The surface we want to cover is mostly helical. One stretch offers a histidine among aliphatic side chains and aspartates; beside it, a short loop runs into a helix bearing methionines, a threonine and a glycine. It belongs to our target, a NIF system FeS cluster assembly NifU C-terminal domain-containing protein from Bacteroidota.

Here is the target: MSTSEKKELLQRIDLALNDVRPHLKVDGGNVEVVDVTEDNIVKIKWLGACENCNMSVMTMRAGIEQALRSKIPQIQSVEAVNGIELS

And here is our starting minibinder, 93 residues long: SSLLDALARDVGSPELMREVYRAMRRIAEKTGGRPIDPNSPEERELLRRIIENDPELRRVAERIAKFFPSEHMFLFMAALMLQEFIRMERARQ

Computed backbone of the complex, before any changes:
Amino acid sequence: MSTSEKKELLQRIDLALNDVRPHLKVDGGNVEVVDVTEDNIVKIKWLGACENCNMSVMTMRAGIEQALRSKIPQIQSVEAVNGIELS
Amino acid sequence: SSLLDALARDVGSPELMREVYRAMRRIAEKTGGRPIDPNSPEERELLRRIIENDPELRRVAERIAKFFPSEHMFLFMAALMLQEFIRMERARQ
């Protein structure tokens, strides 16, 4: 994937995240995209109240993944770069 | 990978997840097999009323509510889960 193609894909991902952001913001949270890999794995970063996610971390990540894939079918998966699920 | 699989991991109770699947089927029956748009306030309110007005659905919702930070997030995610559930049911047929 070229640098130009990656930049355009990141912009599309950021735009698609706007379907989820209003719902995260109700609870004081937010999300940003920080990278997309050659294998179309999206790296997100939890912001605000979402940084200290507790029991629903996997569920919230999966909800974002579903929302992104509905608009950008080439996305393989979503991974968070912060939060409890990381080892 | 799937949203319902992710909830199962967060919930950590196979028995409660069986009740969640039964609840999703029961909701789908009440909507005539139509999913709820998670981004429509009117459709999220419909989902809330379906759950509130059915004692069995209310009981399951009360048990899983602690896994979500608010009623808003619960209803948004429940609508997404219902979409996934309906797709899975159609694919099995």

All the structures and outcomes we discuss are computed, and none has been tested at the bench. Mutations are always in the binder, and each mutant is compared with its parent, the best design so far.

## Mutant 1

We begin with L4F+H72S. Leu4, in the binder's first helix, has no lasting contact with the target. His72, in the fifth, hydrogen-bonds to target His23 and rests against both it and Val26.

The pair is predicted to improve binding and becomes the parent. Phe4 stays off the target, while Ser72 keeps the Val26 contact and bonds to His23 through both side chain and backbone. Binder Asn39 switches from His23 to target Asp19, Arg44 reaches His23, and binder Ser70 loses its bond to target Asp27. The smaller serine may let the binder settle around the histidine, though Phe4 could contribute indirectly.

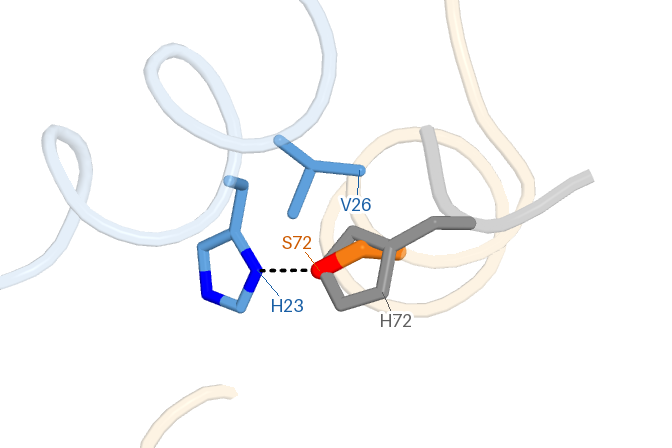
H72S beside target His23 and Val26, with the old side chain gray, the new one orange and target residues blue. In every panel, a dashed line is a polar contact in that particular model; the text counts only contacts that most of the models share.

## Mutant 2

Next comes A6S+F67W+E84Q. Ala6 touches target Met58, and its backbone bonds to Thr59. Phe67, in the fourth helix, touches target Met55, and its backbone bonds to Ser56. Glu84 only grazes target Gln66.

This combination is predicted to impair binding, so we keep the parent. Ser6 and Gln84 behave much as their predecessors do, but Trp67 hardly reaches the target loop, and binder Asp10 loses a bond to the Met58 backbone. Perhaps the larger ring fits that loop poorly.

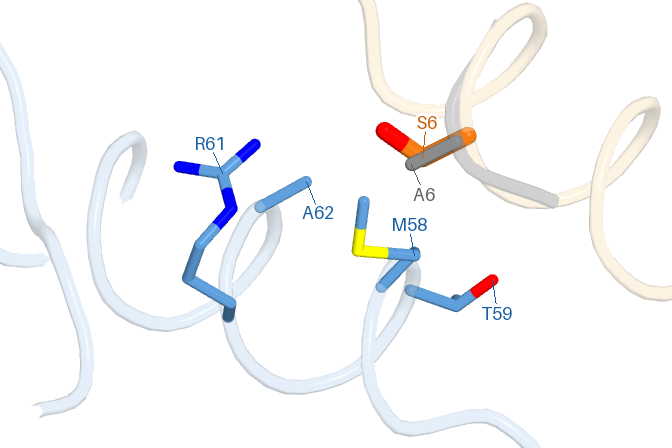
A6S with target Met58, Thr59, Arg61 and Ala62.

## Mutant 3

Now take Y21M+R63E+P69K. Tyr21 and Arg63, in the second and fourth helices, make no persistent target contact. Pro69, in a loop, lies against target Asp27 and Met60.

We expect a stronger binder, and all three mutations carry forward. Lys69 keeps the Asp27 contact, binder Ser70 regains its bond there, and Met73 joins them; Phe68 also reaches target Ser56. A positive charge near the aspartate plausibly helps, although no salt bridge appears. Met21 and Glu63 remain off the interface, but we cannot exclude their influence.

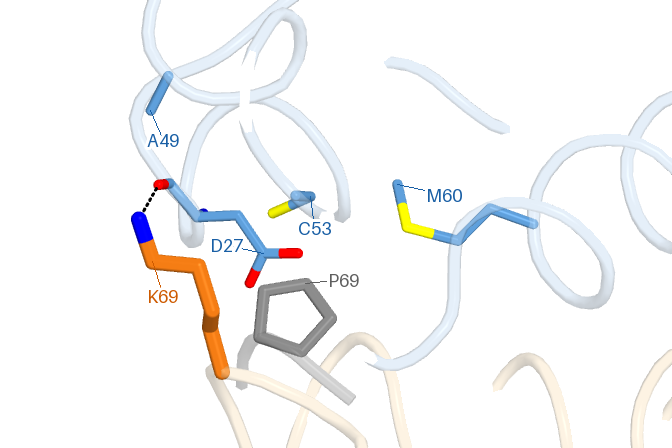
P69K with target Asp27, Ala49, Cys53 and Met60.

## Mutant 4

L3I+L7M+L80Q replaces three leucines. Leu3 touches target Ala62, and the Leu7 backbone bonds to target Thr59. Leu80, in the fifth helix, covers target Gly63 and Gln66, bonding to the latter through its backbone.

The set is predicted to be neutral, and the parent stays. Ile3 still meets Ala62, Met7 only brushes Thr59, and Gln80 adds hydrogen bonds to Gln66 and the Gly63 backbone. These positions may tolerate side chains of similar size, or gains and losses may cancel.

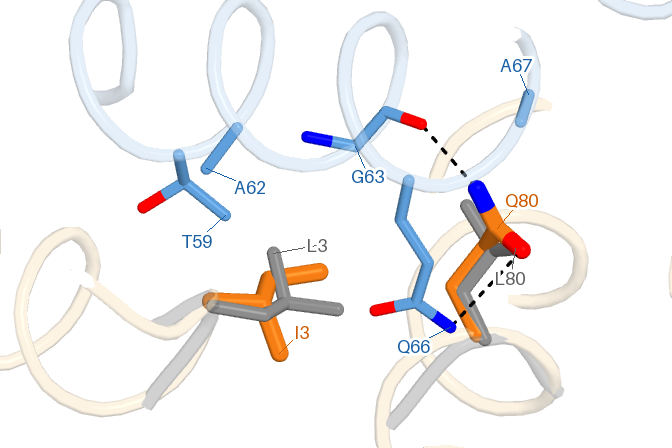
L80Q and L3I with target Thr59, Ala62, Gly63, Gln66 and Ala67.

## Mutant 5

In A6S+L7Y+M73L, we change Ala6, against target Met58; Leu7, at target Thr59; and the fifth helix's Met73, which spans target His23, Leu24 and Asp27.

By the model, this mutant is far less likely to bind. Ser6 turns to bonding with Thr59, Tyr7 reaches target Met55, and Leu73 retains only His23. Binder Arg9 and Asp10 both let go of Met58. The first helix seems to shift, and branched leucine may lack methionine's reach.

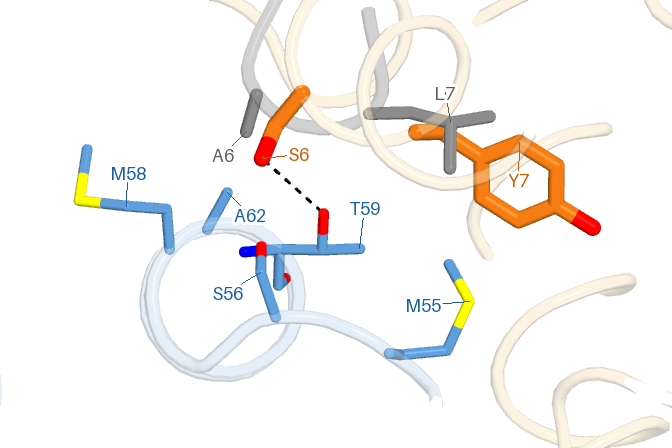
A6S and L7Y with target Met55, Ser56, Met58 and Thr59.

## Mutant 6

Consider D10S+F67L+E84Q. Asp10, in the first helix, nestles against target Met55, Ser56 and Met58, hydrogen-bonding to the Met58 and Thr59 backbone and the Thr59 side chain. Phe67's backbone bonds to Ser56, and Glu84 skims target Gln66.

The prediction is strongly deleterious. Ser10 bonds to Thr59 and the Met55 backbone but gives up the original backbone bonds, and binder Ala6 and Arg9 leave Met58. Leu67 keeps its bond and touches Met55; Gln84 changes little. A carboxylate suits the exposed amide groups at the start of a helix, so Asp10 probably caps the target's helix in a way serine cannot.

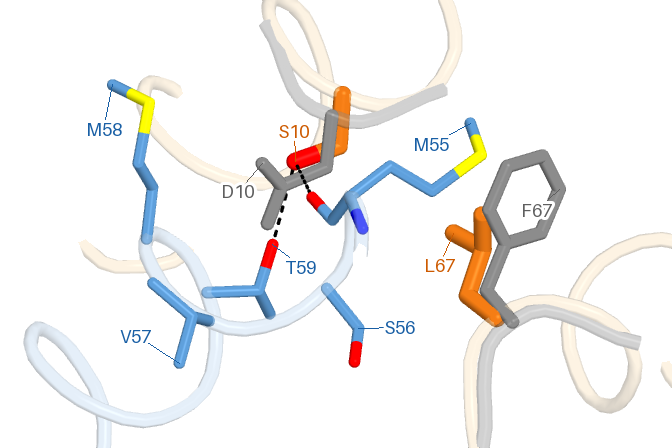
D10S and F67L with target residues Met55 through Thr59.

## Mutant 7

A6G+F67N+K69V alters Ala6 at target Met58, Phe67 at target Ser56, and Lys69 at target Asp27.

Here we expect a much weaker binder. Gly6 trades Met58 for a backbone bond to target Thr59. Asn67 and Val69 keep their partners, though binder Met73 loses Asp27. Such modest changes hardly explain the size of the drop; glycine may loosen the helix, and valine removes a possibly useful charge.

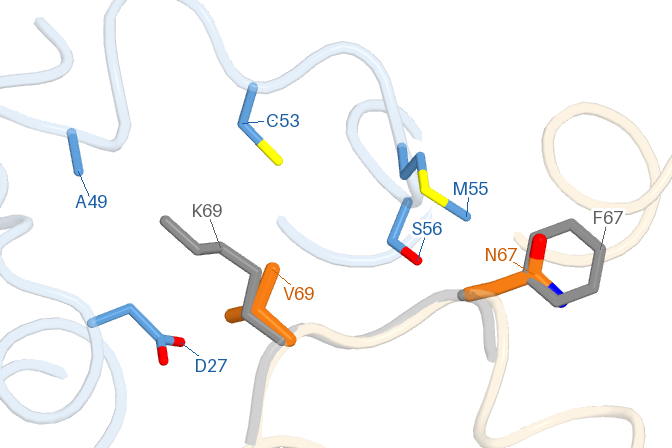
K69V and F67N with target Asp27, Met55, Ser56 and their neighbors.

## Mutant 8

With S1N+R9T+D10E, we change Ser1, at the free tip of the chain; Arg9, which leans on target Met58; and Asp10, bonded to the target backbone at Met58 and Thr59.

This is predicted to be very harmful. Asn1 scarcely meets the target, Thr9 has no stable contact, and Glu10 engages only target Ser56. Glutamate preserves the charge, but its extra carbon may carry the carboxylate past the capping position. Losing Arg9 could matter too.

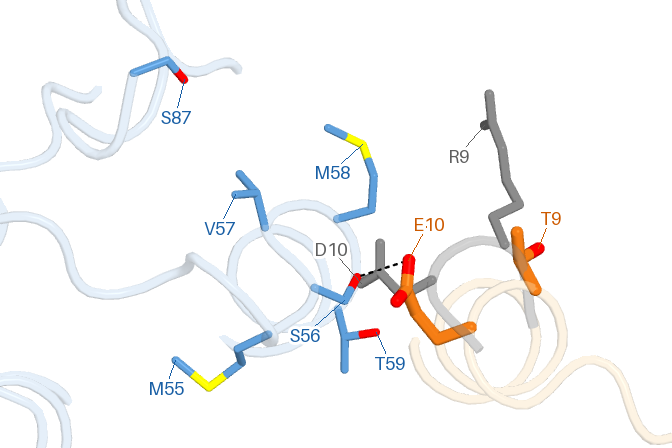
D10E and R9T with target Met55 through Thr59, and Ser87.

## Mutant 9

L3F+A6L enlarges two first-helix residues: Leu3, against target Ala62, and Ala6, against target Met58.

The pair is predicted to impair binding severely. Phe3 moves to target Gly63 and Gln66, and Leu6 touches Met58 and Thr59. Meanwhile, binder Leu7 loses its Thr59 bond, Arg9 leaves Met58, and Asp10 loses its bond to that residue's backbone. The added bulk probably pushes the helix out of position.

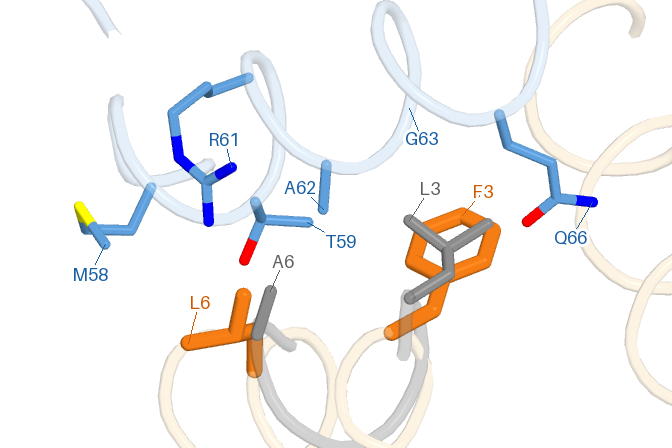
L3F and A6L with target Met58, Thr59, Ala62, Gly63 and Gln66.

## Mutant 10

L7A+F76V goes smaller. Leu7 bonds through its backbone to target Thr59, and Phe76, in the fifth helix, lies over target Val20 and His23.

Binding is far less likely, by the model, which cannot place the binder reliably. We have no new contacts to read, but trimming both side chains may leave hydrophobic gaps at the interface or within the binder.

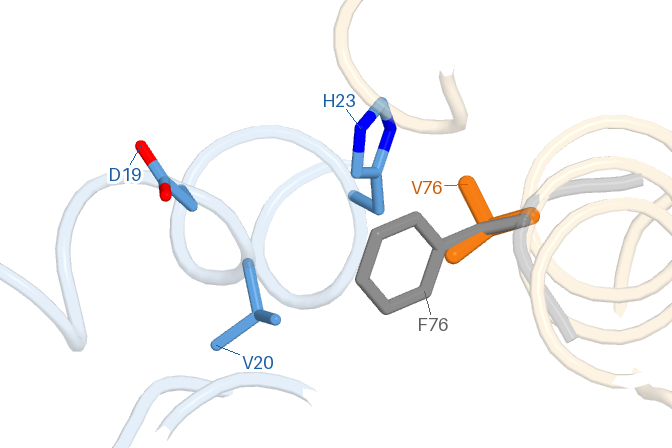
F76V with target Asp19, Val20 and His23.

## Mutant 11

Next is L3V+F67Q+M73F. In the parent, Leu3 meets target Ala62, Phe67 bonds to target Ser56, and Met73 contacts target His23, Leu24 and Asp27.

The mutant is expected to be a far weaker binder. Val3 adds target Gln66, and Gln67 adds a side-chain bond to Ser56. Phe73 exchanges Asp27 for target Met60, while binder Ser70 loses its Asp27 bond and Ser72 its backbone bond to His23. A rigid ring may disturb neighbors that flexible methionine accommodates.

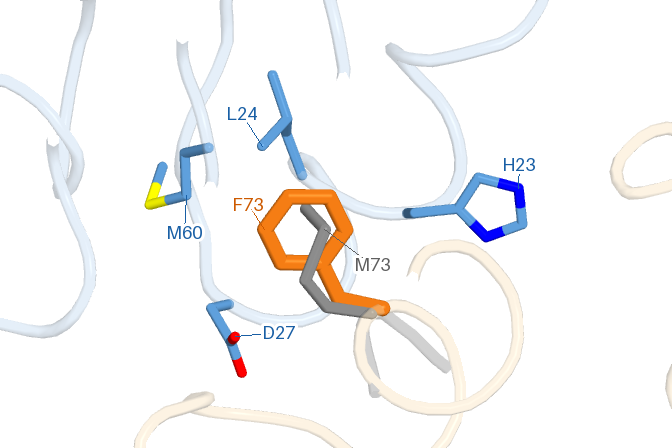
M73F with target His23, Leu24, Asp27 and Met60.

## Mutant 12

S70K+M73H+F76Y concentrates on one patch. The binder's loop residue Ser70 hydrogen-bonds to target Asp27, while Met73 and Phe76 sit against target His23 and its neighbors Leu24 and Val20.

These mutations are predicted to be highly deleterious, and no trustworthy arrangement of the complex emerges. Polar groups may suit this partly hydrophobic patch poorly, and lysine may be too long to replace serine despite its complementary charge.

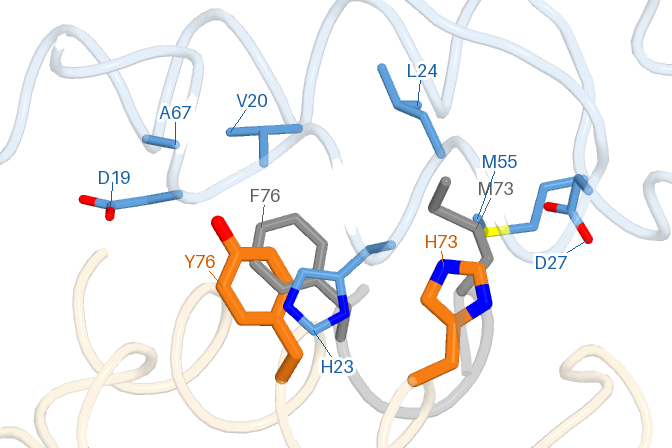
M73H and F76Y with target residues including Val20, His23, Leu24 and Asp27.

## Mutant 13

M77Q+E84M lies along the fifth helix. Met77 rests on target Met60 and Gly63, and Glu84 sits at the fringe of target Gln66.

The model predicts a large loss of binding. Met84 now lies against Gln66, while Gln77 abandons Met60 and Gly63 for a bond to the target's Thr59 backbone. Binder Asp10 and Ser70 lose bonds as well. Glycine leaves room for a hydrophobic partner, and a new polar bond probably cannot repay the lost packing.

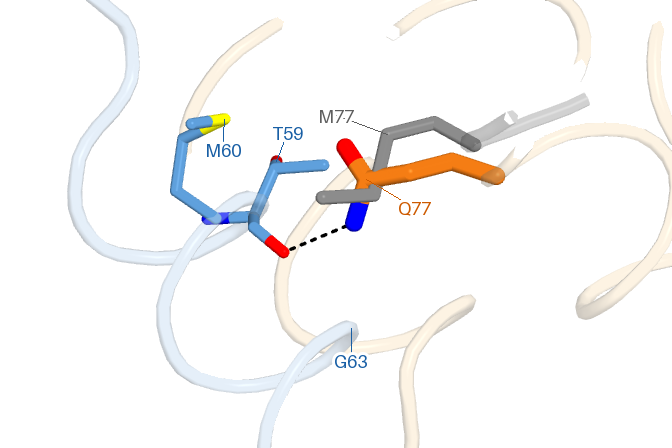
M77Q with target Thr59, Met60 and Gly63.

## Mutant 14

Now consider P38W+F67W+M81T. Pro38, in a loop, grazes target His23; Met81, in the fifth helix, grazes target Thr59; and Phe67 has its backbone bond to target Ser56.

Together they are predicted to be very harmful. Trp38 finds target Asp19, Ala67 and Lys71 and bonds to the target's own Ser70. But Trp67 loses the Ser56 bond, Thr81 is out of contact, and binder Ala6 and Arg9 leave target Met58. The new patch apparently fails to compensate for disrupting the old one.

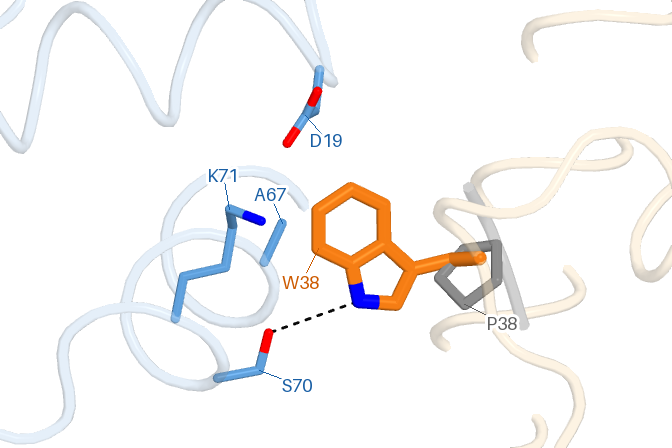
P38W with target Asp19, Ala67, Ser70 and Lys71.

## Mutant 15

L7F+D10Q+F67K changes residues that hydrogen-bond where the target's loop enters its helix: Leu7 to Thr59, Asp10 to Met58 and Thr59, and Phe67 to Ser56.

By the model, this design is much less likely to bind, and its placement is too uncertain to interpret. Neutralizing the proposed helix cap is a plausible cause, but we cannot separate it from the other two mutations.

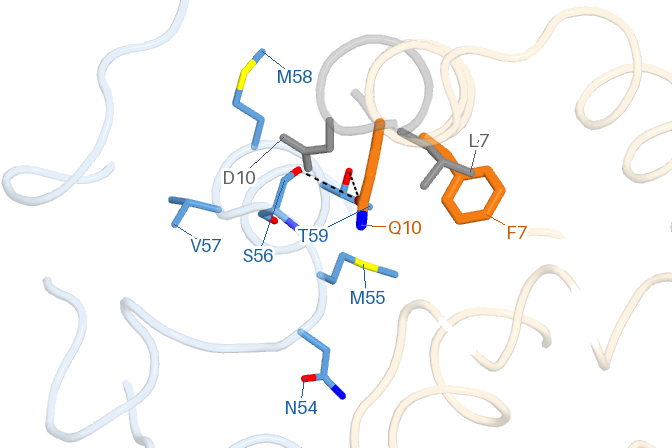
D10Q and L7F with target residues Asn54 through Thr59.

## Mutant 16

In A6Q+K69Y+S72L, we replace Ala6 at target Met58, Lys69 at target Asp27, and Ser72, which bonds to target His23 and touches Val26.

The combination is predicted to impair binding greatly, leaving no dependable pose, and we keep the parent. Leucine lacks serine's hydroxyl, tyrosine lacks lysine's charge, and glutamine may crowd Met58; any of these could contribute.

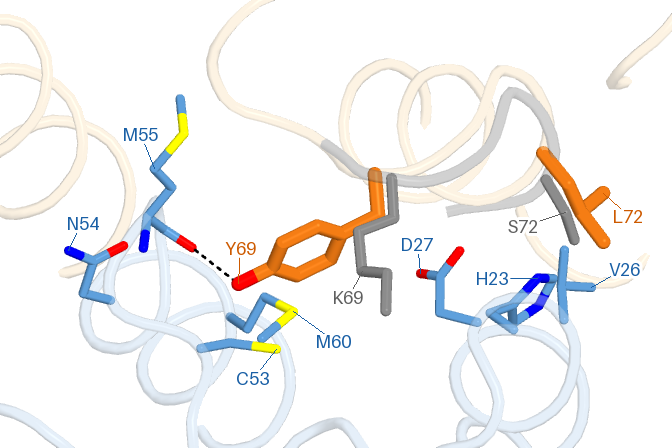
K69Y and S72L with target residues including His23, Val26 and Asp27.

## What the target asks for

The best design is mutant 3, carrying L4F+Y21M+R63E+P69K+H72S: SSLFDALARDVGSPELMREVMRAMRRIAEKTGGRPIDPNSPEERELLRRIIENDPELRRVAEEIAKFFKSESMFLFMAALMLQEFIRMERARQ

It is predicted to bind far better than the start, with a confidently modelled interface.

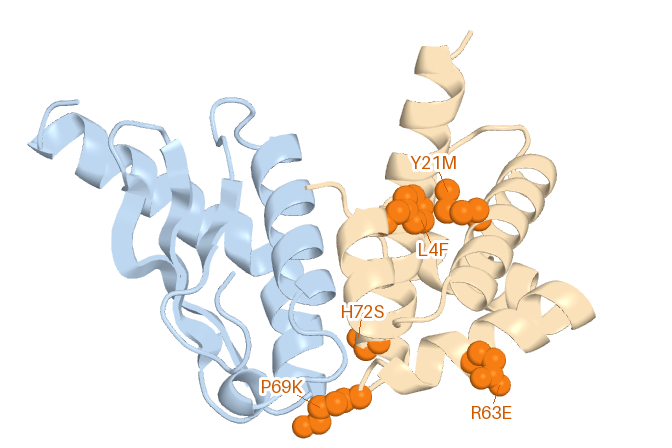
The final complex, with the target pale blue, the binder pale orange and side chains that differ from the start as orange spheres.

Because the mutations always come in groups, our residue-level lessons are inferences. Where the target's loop enters its helix, the predictions favor a short carboxylate at binder position 10, facing the backbone of target Met58 and Thr59. They favor small Ala6 and long Arg9 against Met58, medium-sized nonpolar side chains at 3 and 7, and keeping Phe67 and Phe68 beside target Ser56.

Around target His23 and Asp27, they favor small hydrogen-bonding serines at binder positions 70 and 72, lysine at 69, flexible methionine at 73 and phenylalanine at 76. Over target Met60 and Gly63 they favor hydrophobic Met77, while position 80 appears to accept leucine or glutamine.

The predictions argue against crowding the first helix, changing the length or charge of Asp10, and making positions 73, 76 or 77 more polar. Above all, they disfavor gaining new contacts at the expense of those around target Met58, Thr59 and His23.